A tryptophan, exposed on one of the target's helices, was the landmark of this binding site. Its broad aromatic ring lay among leucines, glutamines and acidic residues. The target was a hemerythrin domain-containing protein from Azohydromonas, possibly a single domain of it, and the binder was a nanobody. Every structure and every outcome described here was predicted by computation, and none was measured.

Target sequence: MQALLNHQRPERLAVPAIDSLQSLDATHRQVLTHLEQLRELVGLIEAQGASARTRTQAEEIRDFFGGRAREHHQDEEDLVFPVLLEQGDAELTQHVQRLQQDHGWLEQCWLELSPQLATLAAGYSGCDLDQLRQGVELFAELYQDHIALEEGVVFPAARRVFAARRPSRAPLPA

Starting nanobody: QVQLQESGGGLVQAGGSLRLSCAASGNSISNLIMGWYRQAPGKEREFVAAIGSDGNARYADSVKGRFTISRDNAKNTVYLQMNSLKPEDTAVYYCASIFSGYWGQGTQVTVSS

The predicted pose of the binder on its target:
Amino acid sequence: MQALLNHQRPERLAVPAIDSLQSLDATHRQVLTHLEQLRELVGLIEAQGASARTRTQAEEIRDFFGGRAREHHQDEEDLVFPVLLEQGDAELTQHVQRLQQDHGWLEQCWLELSPQLATLAAGYSGCDLDQLRQGVELFAELYQDHIALEEGVVFPAARRVFAARRPSRAPLPA
Amino acid sequence: QVQLQESGGGLVQAGGSLRLSCAASGNSISNLIMGWYRQAPGKEREFVAAIGSDGNARYADSVKGRFTISRDNAKNTVYLQMNSLKPEDTAVYYCASIFSGYWGQGTQVTVSS
């Protein structure tokens, strides 16, 4: 999937560039925005019931978390985490392993939450709004804590490693 | 359909430990995110802990470092190990599926000073 979307990309570097971390940070802002929109959507359904508007908002949120957010996690696992694990730093390795586990949690939460959101936003009975609210709060808190660890610890370490790998002159053999 | 049955509650002195069990019947809970909630008299039910199918756990701040949630999927059971108990931990403890709406009937935990 991702390779097909990138047919026109320039020749790819052998290791991730520091610009990739800027793109990952930008996606974190989108995640936080969509988490807030998700909370607002649950409140809207509670206050006014389902409507064409709530259906459309749910589709947009589901497209984001089921698509771009997943690709973001795949990019971290493919482009960032292996480089950090190669450093051999035990504390950093523990943080990366924690983040890999978080991606599993977030995916499991989303797989359970997403159909409930679609059902309630479309006006169908079949799940409980209080249950949806509880699930949304757990999902949002997990994601916020996950992003905080990435931005506070792991991405700063990645920036240092990637900066050290950007050649400013012809490299000497290692 | 899943039925959840808690056990292991009781009276314990402050500083003591209890282990709660939540046995599920009817269907497997191995793919569900499971958790514990508690409700003290006159208070709203509050989140205590959750565990994903892969064994990752999340805790309320008030219990971090003292409580441990775990699961044994072969026994279709979830556990809550409660250490260093305080009188403010006194509550009815409920096992639940976080997203699927299954709830146990609760088990009383009372921590005496």

Residues were numbered sequentially along each chain, without an antibody numbering scheme. In the starting model, the binder's Asn56 and Arg58, both in CDR2, rested against that tryptophan, Trp105, and Arg58 also formed salt bridges with the target's Glu141 and Asp145. From CDR1, Ile33 lay against the target's Gln108, Cys109 and Glu112. From CDR3, Phe99 met the target's Cys109, Glu112, Leu113 and Gly135. Each variant was made from the best design so far, called the baseline, and compared with it.

The first mutation was Asp54 to Gly in CDR2, where the aspartate had only grazed the target's Gln108. Predicted affinity was essentially unchanged, and the baseline stayed. The glycine made no lasting contact, and the binder's Ile33 lost its backbone hydrogen bond to the target's Glu112. The aspartate had probably contributed little.

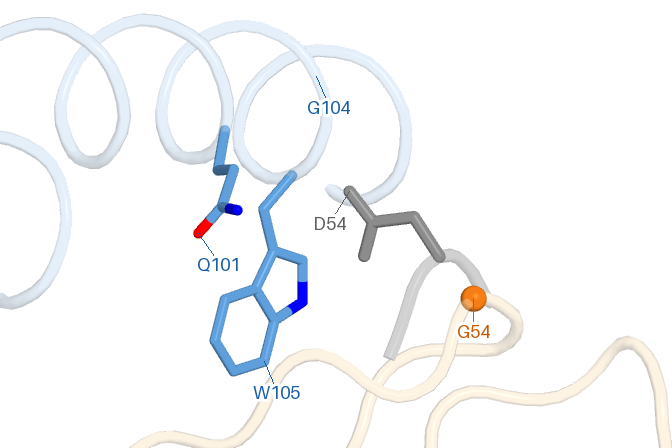
Asp54 to Gly near Gln101, Gly104 and Trp105, with the old side chain gray, the new one orange and target residues blue, as in all close-ups. Dashes in these pictures mark polar contacts in a single prediction; the description keeps to bonds found in a majority of the models.

The next variant combined Leu32 to Ile in CDR1 with Ala57 to Pro in CDR2. The leucine had brushed the target's Gln108 and Glu112, and the alanine its Trp105. Predicted affinity increased greatly, and this became the baseline. Both new residues kept those light contacts. The binder's Arg45 gained a salt bridge to the target's Asp130, while its Arg58 switched from Asp145 to Asp102. Isoleucine and proline both restrict backbone motion, so they may have steadied the loops, but neither could be credited alone.

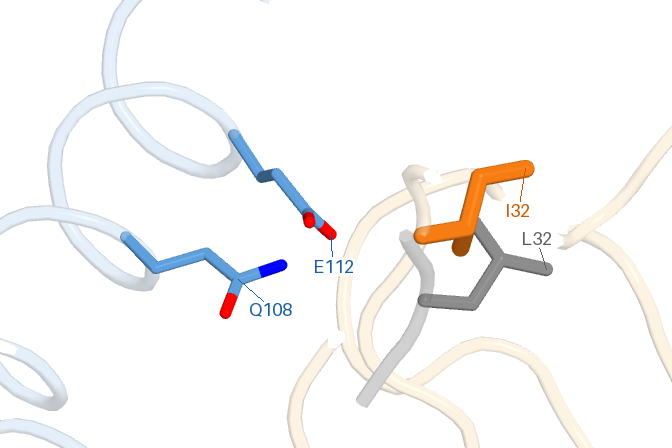
Leu32 to Ile, with the target's Gln108 and Glu112.

Ser100 to Leu changed a CDR3 residue that had skimmed the target's Glu112, Gln116 and Gln131. Predicted affinity increased, and the leucine was carried forward. It packed against Glu112, probably helped by the nonpolar carbons that lead up to a glutamate's charged tip. Other contacts were rearranged: the binder's Asn31 and Phe47 gained backbone hydrogen bonds to the target's Gln108 and Gln134, respectively, while Phe47 stopped packing on the target's Leu138.

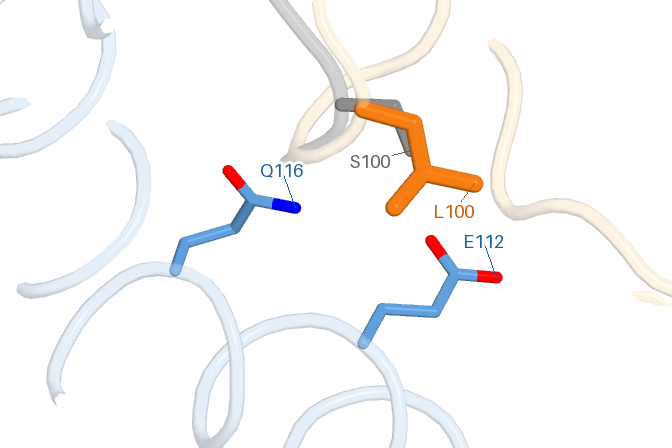
Ser100 to Leu, with the target's Glu112 and Gln116.

Phe99 to Trp enlarged the CDR3 ring that sat against the target's Cys109, Glu112, Leu113 and Gly135. The result was a large decrease in predicted affinity, and phenylalanine was kept. Tryptophan touched the same residues, so the contacts alone did not explain the loss. A glycine on a helix leaves a shallow hollow, and the double ring may have fitted this one poorly.

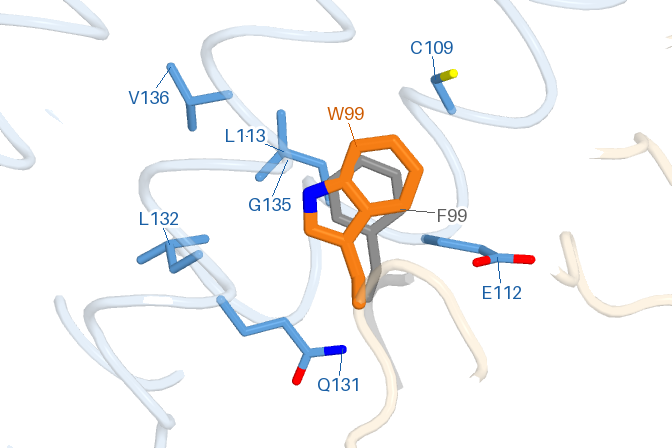
Phe99 to Trp among target residues including Cys109, Glu112, Leu113 and Gly135.

Next door, Ile98 to Arg replaced a residue whose backbone was hydrogen-bonded to the target's Gln131. Predicted affinity decreased sharply, and the mutation was dropped. That bond survived, but arginine formed no salt bridge, and the backbone bonds from the binder's Asn31 and Phe47 disappeared. A long, charged side chain without a partner may have disturbed how the nanobody sat.

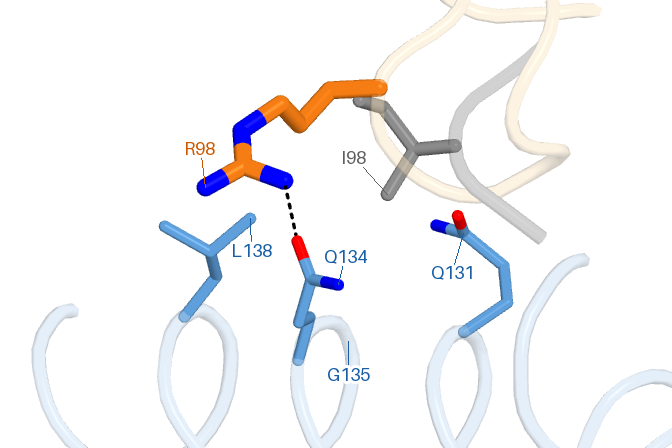
Ile98 to Arg, with the target's Gln131, Gln134, Gly135 and Leu138.

In CDR2, Ala50 to Phe put a ring where a methyl group had just reached the target's Trp105 and Leu138. This variant was set aside after a steep decrease in predicted affinity. The ring did pack against Trp105, Leu138 and Leu142, but the binder's Arg58 lost its contact with Leu138, and its Phe47 lost the bond to Gln134. Although the chemistry matched the hydrophobic patch, the bulk probably crowded out existing contacts.

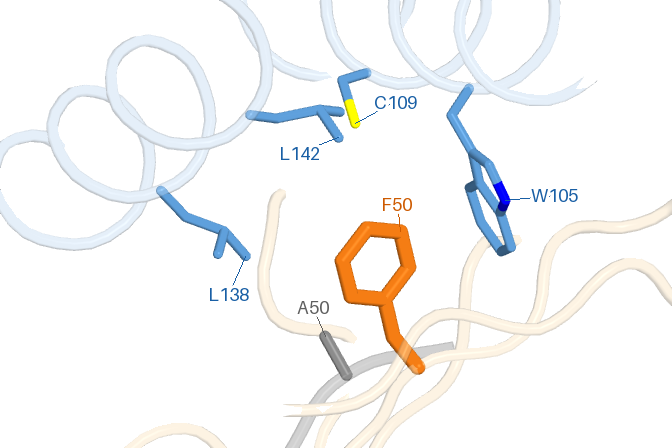
Ala50 to Phe, with the target's Trp105, Cys109, Leu138 and Leu142.

Ile32 to Arg placed a positive charge in CDR1, where isoleucine lightly touched the target's Gln108 and Glu112. Predicted affinity decreased greatly, leaving the baseline in place. Arginine formed a salt bridge with Glu112, yet the binder's Asn31 and Phe47 lost their backbone bonds to the target. An exposed salt bridge competes with water and often yields little, perhaps too little here to offset a change in the loop's position.

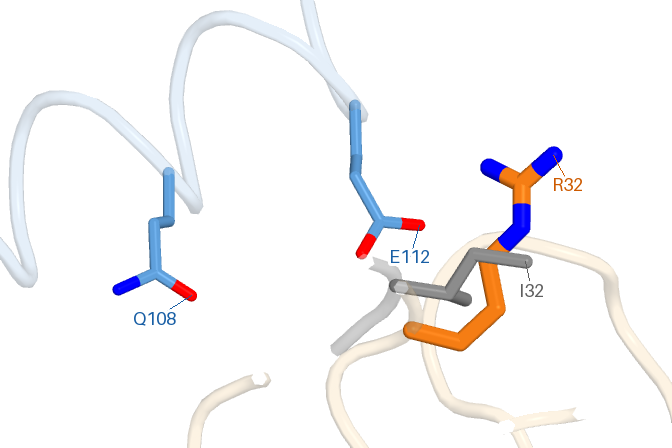
Ile32 to Arg, with the target's Gln108 and Glu112.

Ile32 to Glu gave the opposite charge to the same position at the edge of the target's Gln108 and Glu112. The decrease in predicted affinity was again large, and isoleucine stayed. The new carboxylate lay close to that of Glu112. The binder's Asn31 lost its bond to Gln108, and its Ile33 lost both packing and hydrogen bonding with Glu112. Repulsion may have contributed, but since both charges fared badly, losing the isoleucine was the likelier common cause.

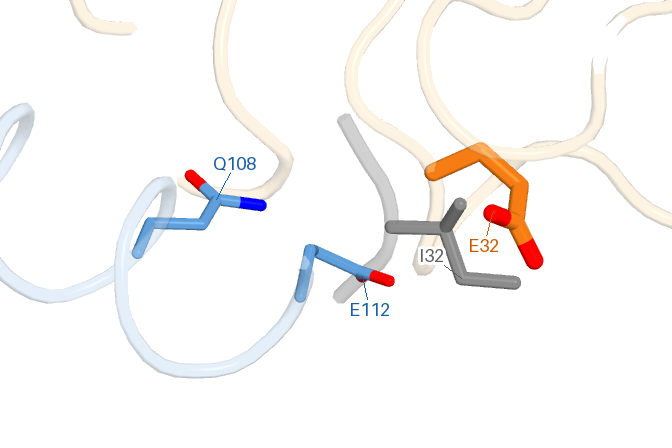
Ile32 to Glu, with the target's Gln108 and Glu112.

Ile51 to Thr altered a CDR2 residue in marginal contact with the target's Trp105. Predicted affinity held about level, and the mutation was not adopted. Threonine made the same faint contact, and nothing else shifted, suggesting that the interface depended little on this side chain.

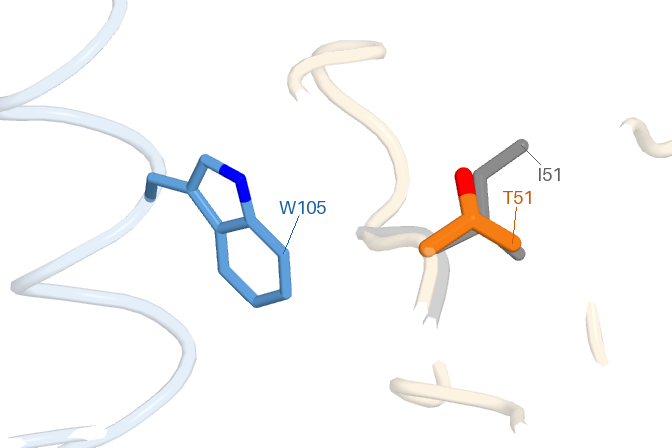
Ile51 to Thr, with the target's Trp105.

Leu100 to Gln made a polar residue of the CDR3 leucine lying against the target's Glu112. Predicted affinity decreased, so leucine remained. Glutamine exchanged the packing for a hydrogen bond to Glu112. Together with the earlier serine, this suggested that nonpolar contact was worth more here than a polar group, which must give up water to make its bond.

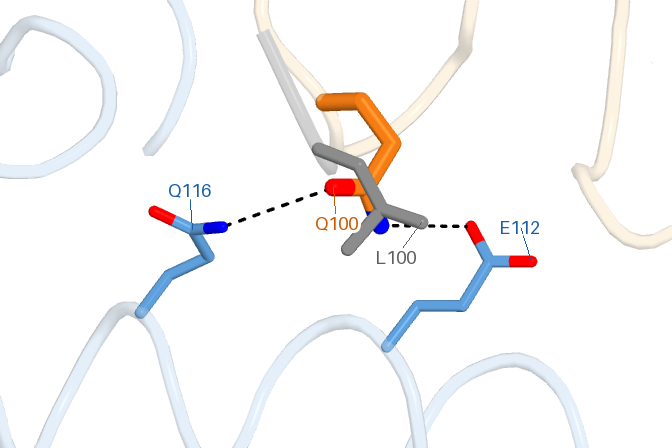
Leu100 to Gln, with the target's Glu112 and Gln116.

Ile32 to His brought a polar ring to the CDR1 position that brushed the target's Gln108 and Glu112. A large decrease in predicted affinity followed, and the baseline stood. Histidine both packed against Glu112 and hydrogen-bonded to it, but the backbone bonds from the binder's Asn31 and Phe47 were lost. Arginine, glutamate and histidine had all cost Asn31 its bond, so isoleucine probably served by holding CDR1 in shape more than by touching the target.

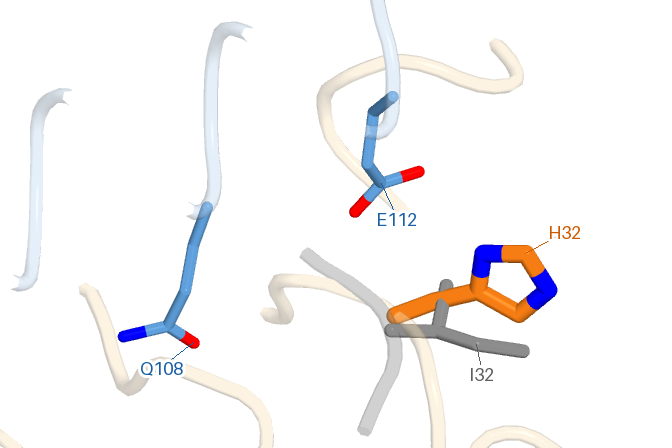
Ile32 to His, with the target's Gln108 and Glu112.

Another variant paired Asn31 to Ile in CDR1 with Phe99 to Leu in CDR3. The asparagine's backbone had bonded to the target's Gln108, and the phenylalanine had covered its Cys109, Glu112, Leu113 and Gly135. Predicted affinity decreased, and neither mutation was kept. Ile31 lacked the bond and merely grazed Glu112. Leu99 retained the ring's partners and added backbone bonds to the target's Gln116 and Gln131. The lost CDR1 bond or a looser fit of the smaller leucine could each have been responsible.

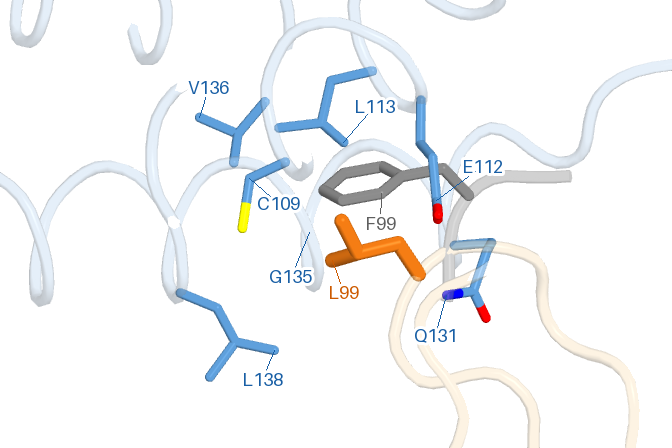
Phe99 to Leu among target residues including Cys109, Glu112, Leu113 and Gly135.

Ser97 to Asn lengthened a CDR3 residue whose backbone bonded to the target's Gln131. Predicted affinity decreased steeply, and serine was retained. Asparagine bonded to the target's Glu112 instead, while the binder's Phe47 lost its bond to Gln134 and its Asn56 stopped packing on Trp105. Such distant changes suggested that the larger side chain had shifted the whole nanobody.

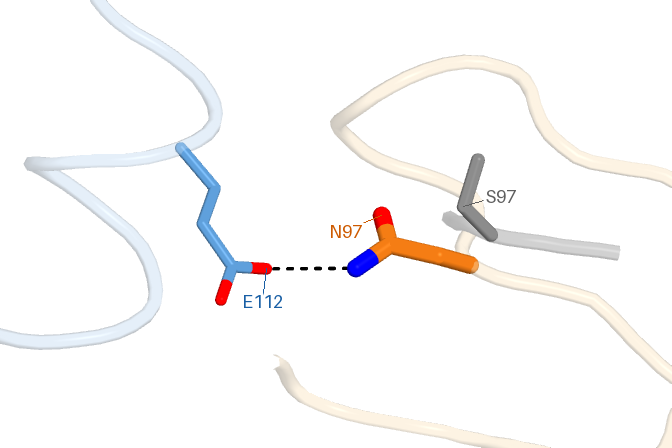
Ser97 to Asn, with the target's Glu112.

Ile32 to Leu, a return to the starting residue, came together with Leu100 to Thr. The isoleucine had lightly met the target's Gln108 and Glu112, and the leucine had packed on Glu112. The pair produced a large decrease in predicted affinity and was discarded. Leu32 only brushed Glu112, and Thr100 skimmed the target's Glu112, Gln116 and Gln131, as serine once had. Lost packing at position 100 and a change in CDR1 shape were both plausible causes, and could not be separated.

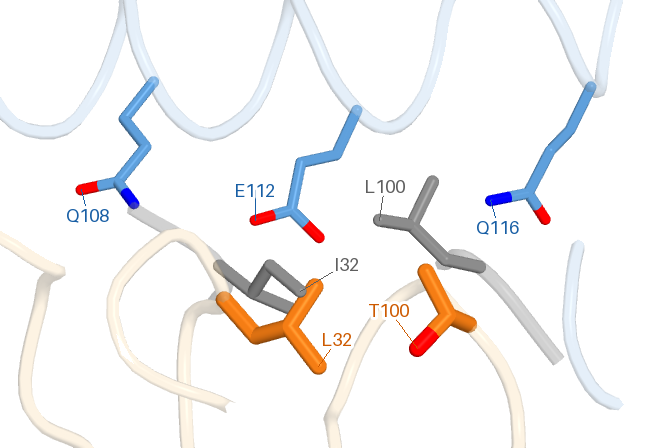
Ile32 to Leu and Leu100 to Thr, with the target's Gln108, Glu112 and Gln116.

Ser53 to Thr and Asp54 to Ser were made together in CDR2. The serine had hydrogen-bonded to the target's Gln108 through backbone and side chain, and the aspartate now grazed its Gln101. Predicted affinity scarcely moved, and the baseline was unchanged. Thr53 packed against Gln108 in place of the hydrogen bonds, and Ser54 found no stable partner. This edge of the interface appeared tolerant, although opposing effects might have cancelled.

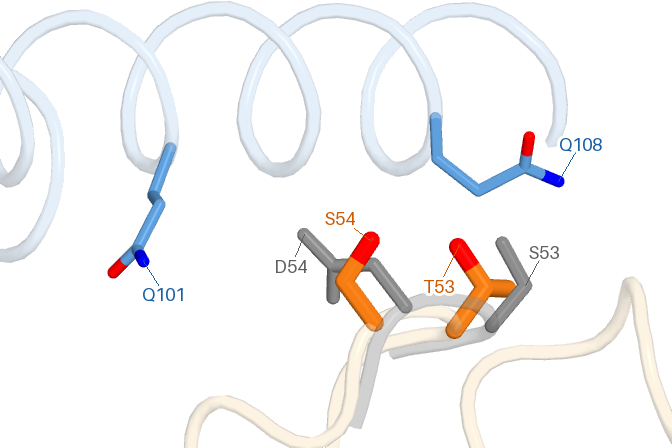
Ser53 to Thr and Asp54 to Ser, with the target's Gln101 and Gln108.

Gly52 to Asn added a side chain in CDR2, where glycine had made only slight contact with the target's Trp105 and Gln108. Predicted affinity increased, and the variant became the baseline. Asparagine packed against Trp105, and the binder's Phe47 regained its packing on the target's Leu138. A compact, flat amide can lie against an aromatic ring, and here it probably filled spare room without displacing its neighbors.

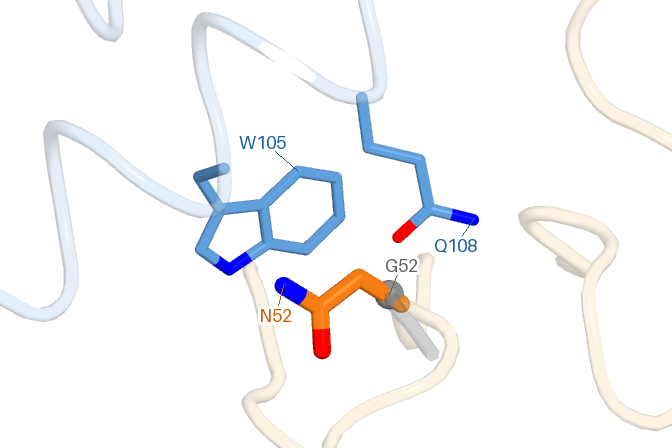
Gly52 to Asn, with the target's Trp105 and Gln108.

That variant was the best overall. It carried Leu32 to Ile, Gly52 to Asn, Ala57 to Pro and Ser100 to Leu. Its predicted affinity had increased greatly over the start, and its interface was modelled with confidence.

Final nanobody: QVQLQESGGGLVQAGGSLRLSCAASGNSISNIIMGWYRQAPGKEREFVAAINSDGNPRYADSVKGRFTISRDNAKNTVYLQMNSLKPEDTAVYYCASIFLGYWGQGTQVTVSS

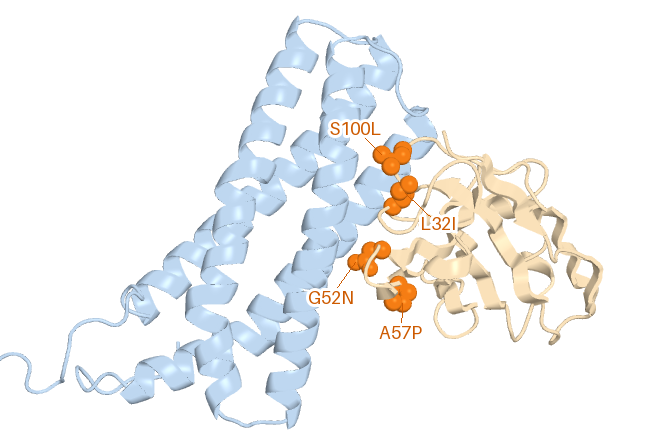
The whole final complex, with the target pale blue, the binder pale orange and the side chains that differ from the start as orange spheres.

The predictions favored a binder that covered two patches. Around the target's Trp105, Leu138 and Leu142, the binder's Asn52, Asn56 and Arg58 lay against the tryptophan, with Arg58 also reaching both leucines and forming a salt bridge to the target's Asp145. Around the target's Cys109, Glu112 and Leu113, nonpolar side chains of the binder were preferred: Ile33, Phe99 and Leu100. Backbone hydrogen bonds from binder positions 31, 47, 97 and 98 to the target's Gln108, Gln134 and Gln131 completed the fit, along with a salt bridge from the framework's Arg45 to the target's Asp128.

Behind these contacts, the predictions favored isoleucine at binder positions 32 and 98, small residues at 50 and 97, and proline at 57, though the proline was never tested alone. Positions 51, 53 and 54 tolerated the changes tried. The things to avoid were extra bulk at 50, 97 or 99, arginine at 98, and polar or charged residues at 32 or 100, even when they offered a new bond to the target's Glu112.